# Reshaping a minibinder against a Sporosarcina anti-sigma factor antagonist

The surface covered by this minibinder spans two helices and the neighboring loops of an anti-sigma factor antagonist from Sporosarcina, mixing nonpolar, polar and charged side chains. All structures and outcomes here were computed, and none was tested experimentally.

Target sequence: MAKIEIIDNGILIATLRGELDNHKANQIRSDISASIFTGQVRAVIWDLEGLGFMDSAGIGLILGRMRDLSPVGGETLILNPSATMNKIFGFSGLGENIRYCTIEEAIGEIGGVVHEQ

Starting binder, 66 residues: RELTPEQIVKQLNYAYEDGYEEGAKLVLKVRIKQDPEKLKKVVESLSPEVRKYVEEILKLPEFKNQ

In silico complex, binder last:
């Protein structure tokens, strides 16, 4: 299962569960890229809690969207990967993007509304 | 927020590399906003291969001013 949701402040939440077939991966890739290219999205949060496995196509999905965000200075966070997936992301250069937190905390890190002053 | 011509060129390069024609169309429609000066600067900065690709897209009916 895979779905995307765009919230206020241009943050897209991509929720990945179970297995991601190639057709669904290409659809999500296109939808996210379109949202970045139009300026609707400036940051992507990948919600991976409960995702057991991701192959190289899934890694490429994340890396390609990080590339799409680069011209606009956009941020990528990867939430709550399994220990196995954490290692894979480290080998792919994504270790600094990993967070173990709630979606709300991730939104706050990117610069959503934070009530501090 | 408006992107610079250089940032727009990067988006077009990425769409070209991916074979993502619909993405290239979206960049042209949204980021140029019918600004002839910006379009000229962007096209002049593209590599010959990507420029040819973009110029074919601009010939499509949806990109004509009339």
């Amino acid at each position: 299962m895979a779905k995307i949701e765009i919230i206020d402040n241009g943050i897209l939440i991509a929720t990945l569960r179970g297995e991601l077939d190639n057709h669904k991966a290409n659809q999500i890739r296109s939808d996210i890229s379109a949202s970045i290219f139009t300026g609707q999205v400036r940051a992507v949060i990948w919600d991976l809690e409960g995702l057991g496995f991701m192959d190289s196509a899934g890694i490429g999905l994340i890396l390609g969207r990080m590339r799409d965000l680069s011209p606009v200075g956009g941020e990528t966070l990867i939430l709550n990967p399994s220990a196995t997936m954490n290692k894979i992301f480290g080998f792919s250069g994504l270790g600094e993007n990993i967070r173990y937190c709630t979606i709300e905390e991730a939104i706050g890190e990117i610069g959503g509304v934070v009530h501090e002053q | 927020r408006e992107l610079t011509p250089e940032q727009i060129v990067k988006q077009l390069n990425y769409a070209y590399e991916d074979g993502y024609e619909e993405g290239a169309k979206l960049v042209l429609k949204v980021r140029i906003k019918q600004d002839p000066e910006k379009l000229k600067k962007v096209v002049e900065s593209l590599s010959p291969e990507v420029r040819k690709y973009v110029e074919e897209i601009l010939k499509l009916p949806e990109f004509k001013n009339q």

Each candidate was made from the best design so far, called the template, and compared with it. Swaps always refer to binder residues.

## 1. Gln11Met + Tyr20Lys + Gly23Tyr + Leu26Ile

These swaps fell in the first helix (11), a loop (20) and the second helix (23 and 26). The starting design had no reliable placement on the target, so the old residues had no assignable contacts.

The combination was expected to help greatly and became the template. Met11 lay against the target's Phe37 and Pro71, Tyr23 hydrogen-bonded to Ser33 and packed against Ser33 and Phe37, and Ile26 met Ala34, Phe37 and Thr38. Lys20 found no lasting partner. Covering Phe37 plausibly anchored the binder, though no single swap could be credited.

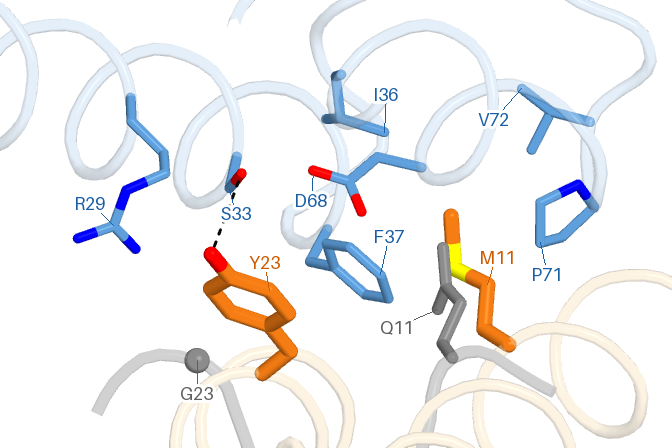
Gln11Met and Gly23Tyr near Ser33, Phe37 and Pro71, with old side chains gray, new ones orange and target residues blue. In every panel, a dashed line is a polar contact in that particular model; the text goes by what most predictions agree on, which may be fewer bonds.

## 2. Leu3Ile

Leu3, in the binder's opening loop, rested on the target's Gly39.

This swap was expected to hurt, and the template stood. Ile3 still touched Gly39, and the binder's Arg1 gained a backbone hydrogen bond with the target's Arg42, so the contacts did not explain the decline.

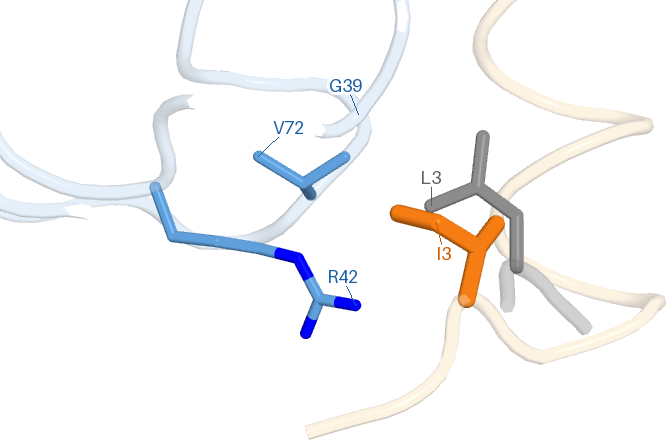
Leu3Ile beside the target's Gly39, Arg42 and Val72.

## 3. Tyr23Phe

Tyr23, in the second helix, covered the target's Ser33 and Phe37 and hydrogen-bonded to Ser33.

Removing its hydroxyl was expected to hurt badly. The candidate had no dependable pose, suggesting that a polar tip suited this partly polar spot better than a bare ring.

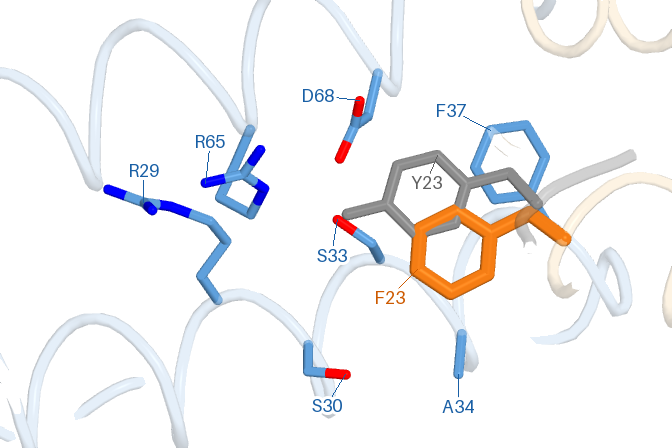
Tyr23Phe near the target's Ser33, Ala34 and Phe37.

## 4. Arg1Asp

The binder's first residue hydrogen-bonded to the backbone of the target's Gly39 and leaned on Gly39 and Arg42, close to the latter's positive charge.

Reversing the charge was expected to hurt severely, and the binder could no longer be placed with confidence. Aspartate might have attracted Arg42, but it probably lacked the reach to replace arginine's contacts.

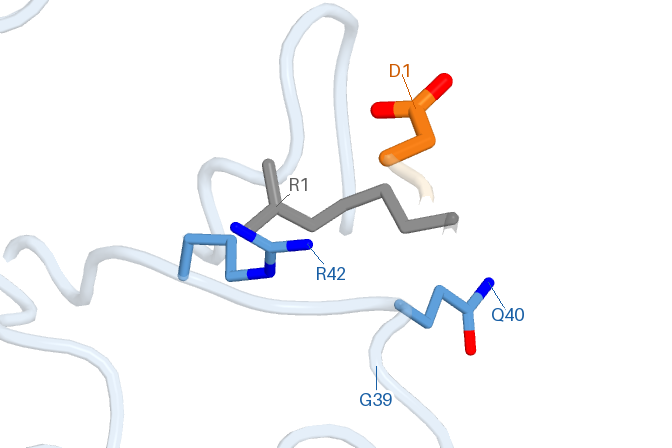
Arg1Asp beside the target's Gly39, Gln40 and Arg42.

## 5. Val27Ala

Val27 pressed against the target's Phe37 from the second helix.

The smaller residue was expected to help, and this candidate became the template. Ala27 still touched Phe37. The binder's Tyr23 gained contact with Ala34, its Met11 left Pro71, and its Lys20 approached the similarly charged Arg65. Alanine favors helices more than valine does and may also have let this one settle better around Phe37.

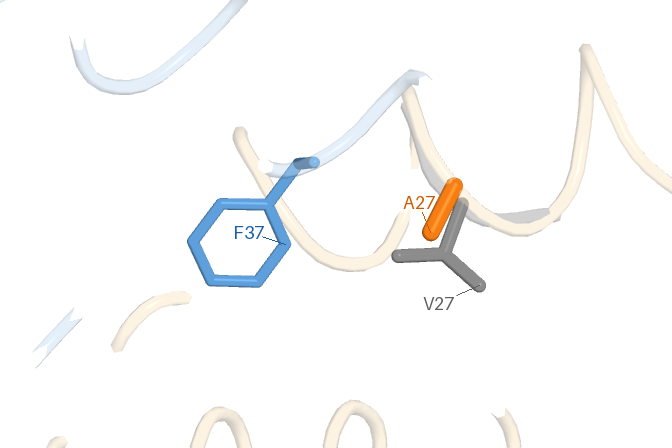
Val27Ala facing the target's Phe37.

## 6. Met11Phe

Met11 reached from the first helix to the target's Phe37.

An aromatic ring here was expected to hurt greatly. No trustworthy pose remained, perhaps because the rigid ring fitted less readily than flexible methionine.

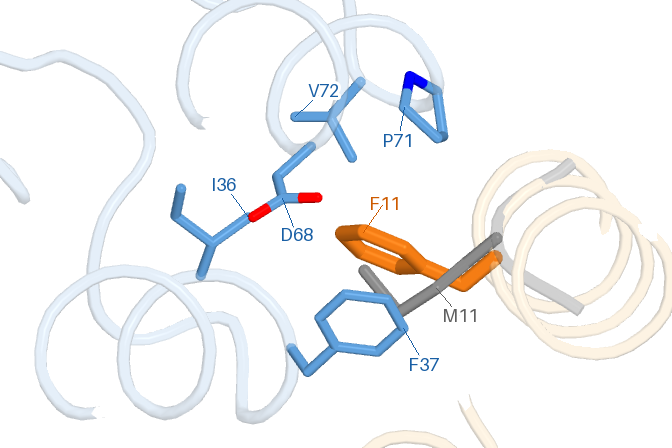
Met11Phe among the target's Ile36, Phe37, Pro71 and Val72.

## 7. Leu3Met + Tyr14Trp + Ala15Leu + Asp18Ser

Leu3 touched the target's Gly39 and Val72. In the first helix, Tyr14 packed against Phe37, Arg67, Asp68 and Pro71 and hydrogen-bonded to Asp68, including its backbone. Ala15 only grazed Phe37, as Asp18 did Arg67.

Together these swaps were expected to hurt badly, leaving the binding mode uncertain. Losing the tyrosine hydroxyl or crowding Phe37 could have been responsible, but the effects were inseparable.

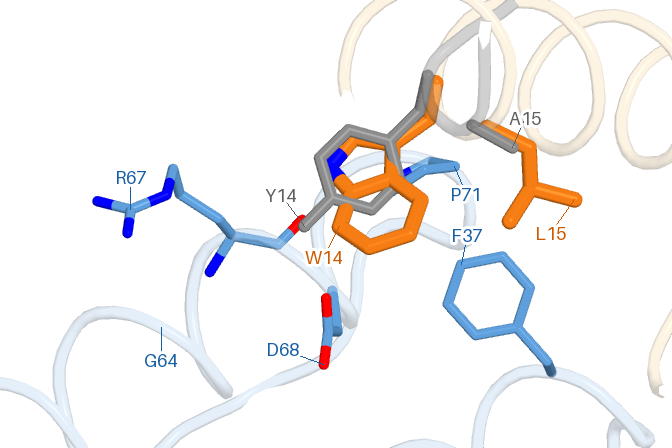
Tyr14Trp and Ala15Leu laid onto the template's pose, near the target's Phe37, Arg67, Asp68 and Pro71.

## 8. Asp18His

Asp18, in the first helix, sat at the edge of contact with the target's Arg67.

Histidine was expected to hurt. It made no consistent contact, and the binder's Arg1 came away from the target's Arg42. Aspartate may have offered an attraction to Arg67 even without close packing.

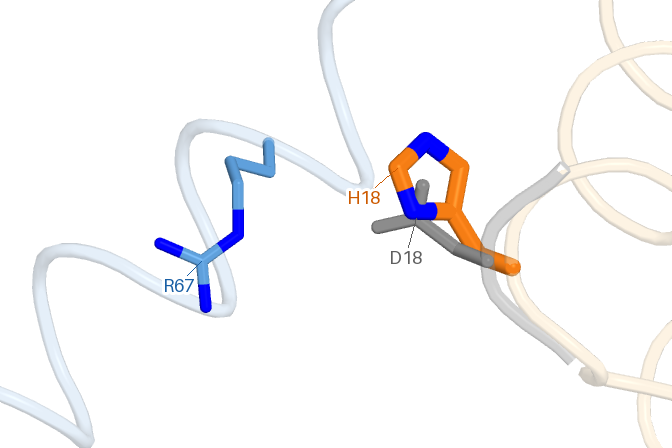
Asp18His near the target's Arg67.

## 9. Ile26Pro

Ile26 lay across the target's Ala34, Phe37 and Thr38.

The swap was expected to hurt severely, and no convincing pose emerged. Proline lacks the backbone hydrogen that helices use for bonding, so it likely distorted the binder's second helix.

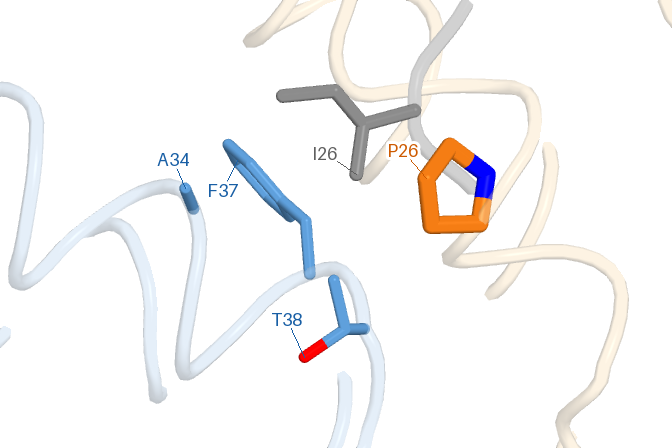
Ile26Pro opposite the target's Ala34, Phe37 and Thr38.

## 10. Arg31Tyr

From the second helix, Arg31 hydrogen-bonded to the backbone of the target's Thr38.

Tyrosine was expected to hurt greatly, with no secure placement for the binder. Arginine's long, flexible donor side chain suits exposed carbonyls at a helix end, and a stiff ring probably could not stand in for it.

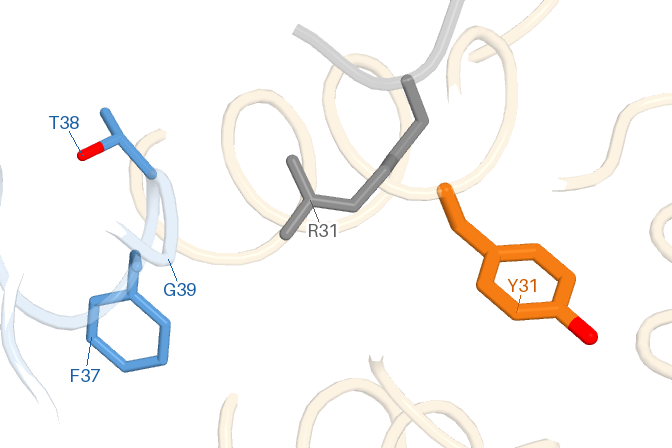
Arg31Tyr beside the target's Phe37, Thr38 and Gly39.

## 11. Arg1Met + Lys20Ile + Tyr23Gly + Ala27Phe

Arg1 rested on the target's Arg42, and Lys20 lay near Arg65. Tyr23 covered Ser33, Ala34 and Phe37, while Ala27 touched Phe37.

This set was expected to hurt badly, although a pose survived. Met1 kept the Arg42 contact, Ile20 and Phe27 met Phe37, and Gly23 scarcely reached it. The binder's Met11 regained Pro71, while its Leu3 lost Gly39. The new nonpolar contacts may not have made up for the missing tyrosine, though any of the swaps could have contributed.

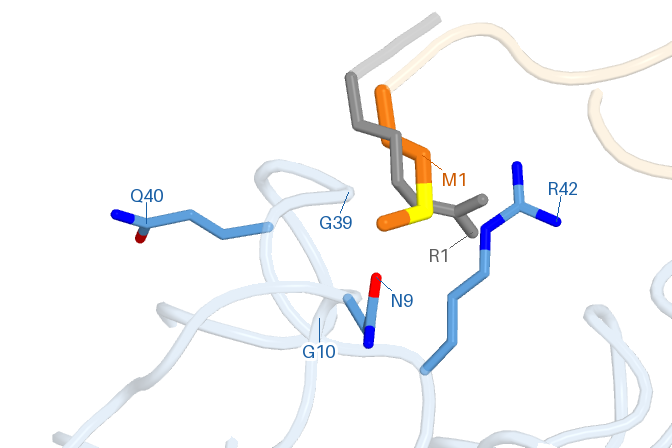
Arg1Met near the target's Asn9, Gly39 and Arg42.

## 12. Arg1Glu + Tyr14Phe + Asp18Leu + Arg31Asn

Arg1 touched the target's Arg42, and Asp18 brushed Arg67. Tyr14 sat among Phe37, Arg67, Asp68 and Pro71, hydrogen-bonding to Asp68, while Arg31 bonded to the Thr38 backbone.

The four swaps were expected to hurt severely, and the pose became unreliable. Removing the hydroxyl at 14 and shortening the donor at 31 could both have cost hydrogen bonds, but neither was tested alone.

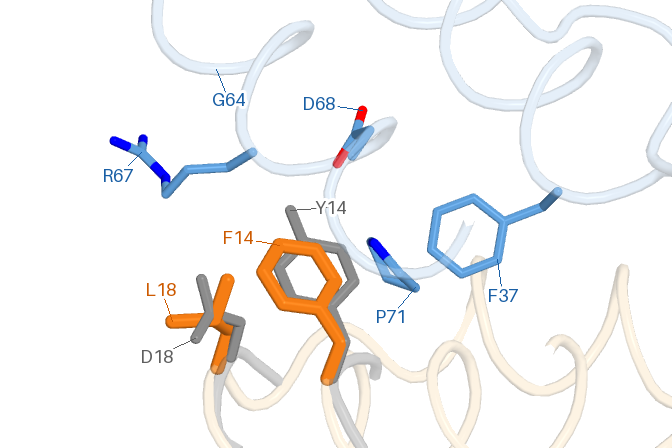
Tyr14Phe and Asp18Leu laid onto the template's pose, near the target's Phe37, Arg67 and Asp68.

## 13. Ala15Met

Ala15, in the first helix, made only glancing contact with the target's Phe37.

Lengthening it was expected to hurt greatly. The candidate found no dependable pose, hinting that the light contact had not meant there was room for more bulk.

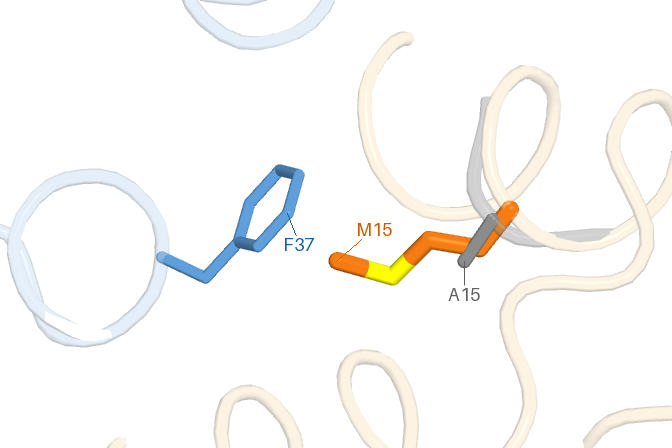
Ala15Met facing the target's Phe37.

## 14. Met11Gln

Met11 packed against the target's Phe37, and this swap restored the starting residue.

The reversal was expected to help, and it gave the new template. Gln11 touched Phe37, Pro71 and Val72 and hydrogen-bonded to the Ile36 backbone. The binder's Arg31 gained a bond to the Phe37 backbone, while its Ile26 lost Phe37 and Thr38. Glutamine apparently combined methionine's flexibility with a useful polar tip, which suggested that the first candidate owed its gain to its other swaps.

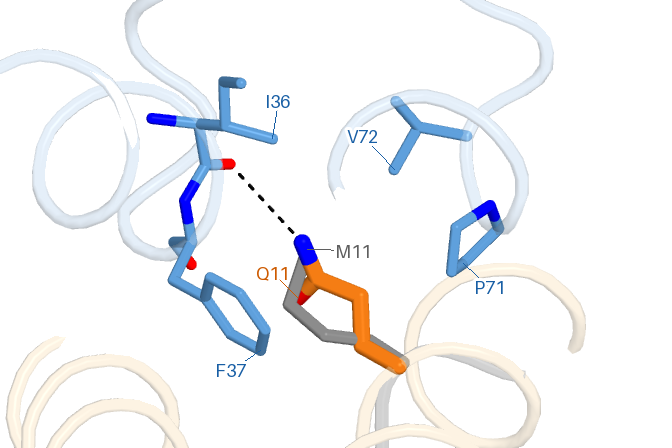
Met11Gln among the target's Ile36, Phe37, Pro71 and Val72.

## 15. Gln11Leu

Gln11 bonded to the backbone of the target's Ile36 while contacting Phe37, Pro71 and Val72.

Leucine was expected to hurt. It kept those packing partners but could not form the hydrogen bond. The binder's Arg31 also lost its bond to Phe37, although Ile26 regained Thr38. Packing alone seemed a poorer match for this site.

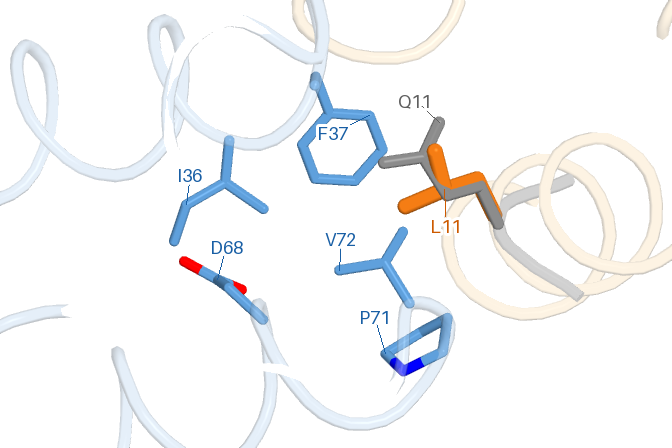
Gln11Leu near the target's Ile36, Phe37, Pro71 and Val72.

## 16. Gln11Phe + Lys20Ile + Tyr23Ala + Ile26Ser

Gln11 held its bond to the target's Ile36 and its packing, and Lys20 lay near Arg65. Tyr23 covered Ser33, Ala34 and Phe37, and Ile26 touched Ala34.

This combination was expected to hurt badly, so the template stood. Phe11 packed against Ile36, Phe37, Pro71 and Val72 without the hydrogen bond. Ile20 met Arg29 and Ser30, Ala23 kept tyrosine's partners, and Ser26 only skimmed Ala34 and Thr38.

Elsewhere in the binder, Leu3 lost its contacts, Gln7 moved its hydrogen bond from the Val72 backbone to that of Pro71, and Asp18 neared the target's negative Asp68. The lost bond at 11 and thinner packing were plausible causes, though none was isolated.

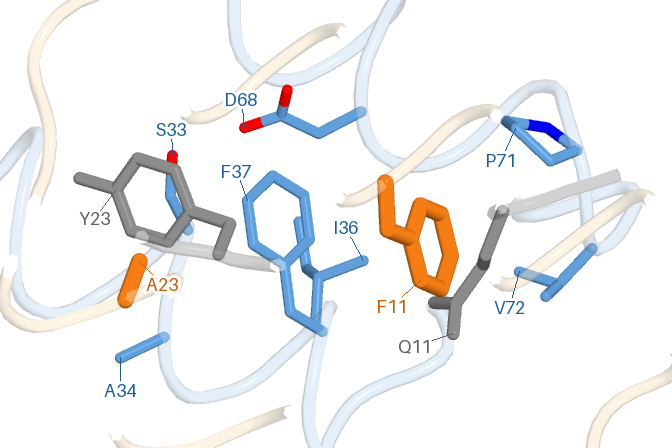
Gln11Phe and Tyr23Ala near the target's Ser33, Ala34, Ile36, Phe37 and Pro71.

## What the predictions favor

The best design was candidate 14: RELTPEQIVKQLNYAYEDGKEEYAKIALKVRIKQDPEKLKKVVESLSPEVRKYVEEILKLPEFKNQ

It carried Tyr20Lys + Gly23Tyr + Leu26Ile + Val27Ala, was predicted to bind far better than the start, and had a confidently modelled interface.

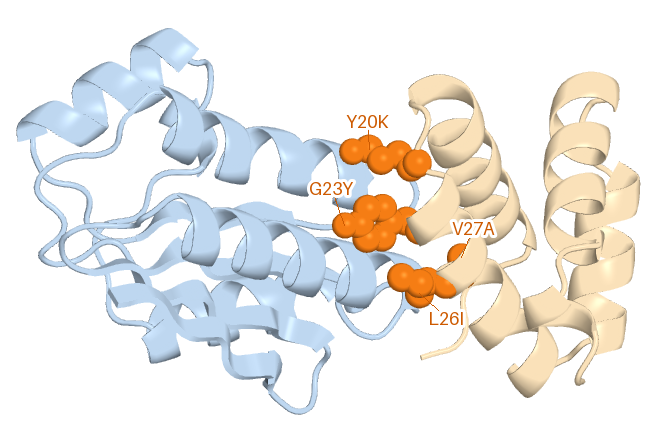
The final complex, with the target pale blue, the binder pale orange and side chains that differ from the start as orange spheres.

The predictions favored surrounding the target's Phe37 with side chains that could both pack and hydrogen-bond. On the binder, that meant flexible Gln11 reaching the Ile36 backbone, Tyr14 bonding to Asp68, and Tyr23, hydroxyl included, over Ser33 and Ala34. Tyr14 was only changed alongside other residues, so its case rested mainly on its contacts. Small alanines suited positions 15 and 27.

Around this center, the preferred design had Arg31 bonding to the Phe37 and Thr38 backbones, Ile26 on Ala34, Arg1 and Leu3 by Gly39, and Asp18 toward Arg67. Its Gln7, Lys10 and Val30 touched Val72, Pro71 and Thr38, respectively, but were never varied.

The predictions argued against extra bulk at 15, proline in the second helix, aspartate at position 1, and trading the polar tips at 11, 23 or 31 for nonpolar or rigid replacements.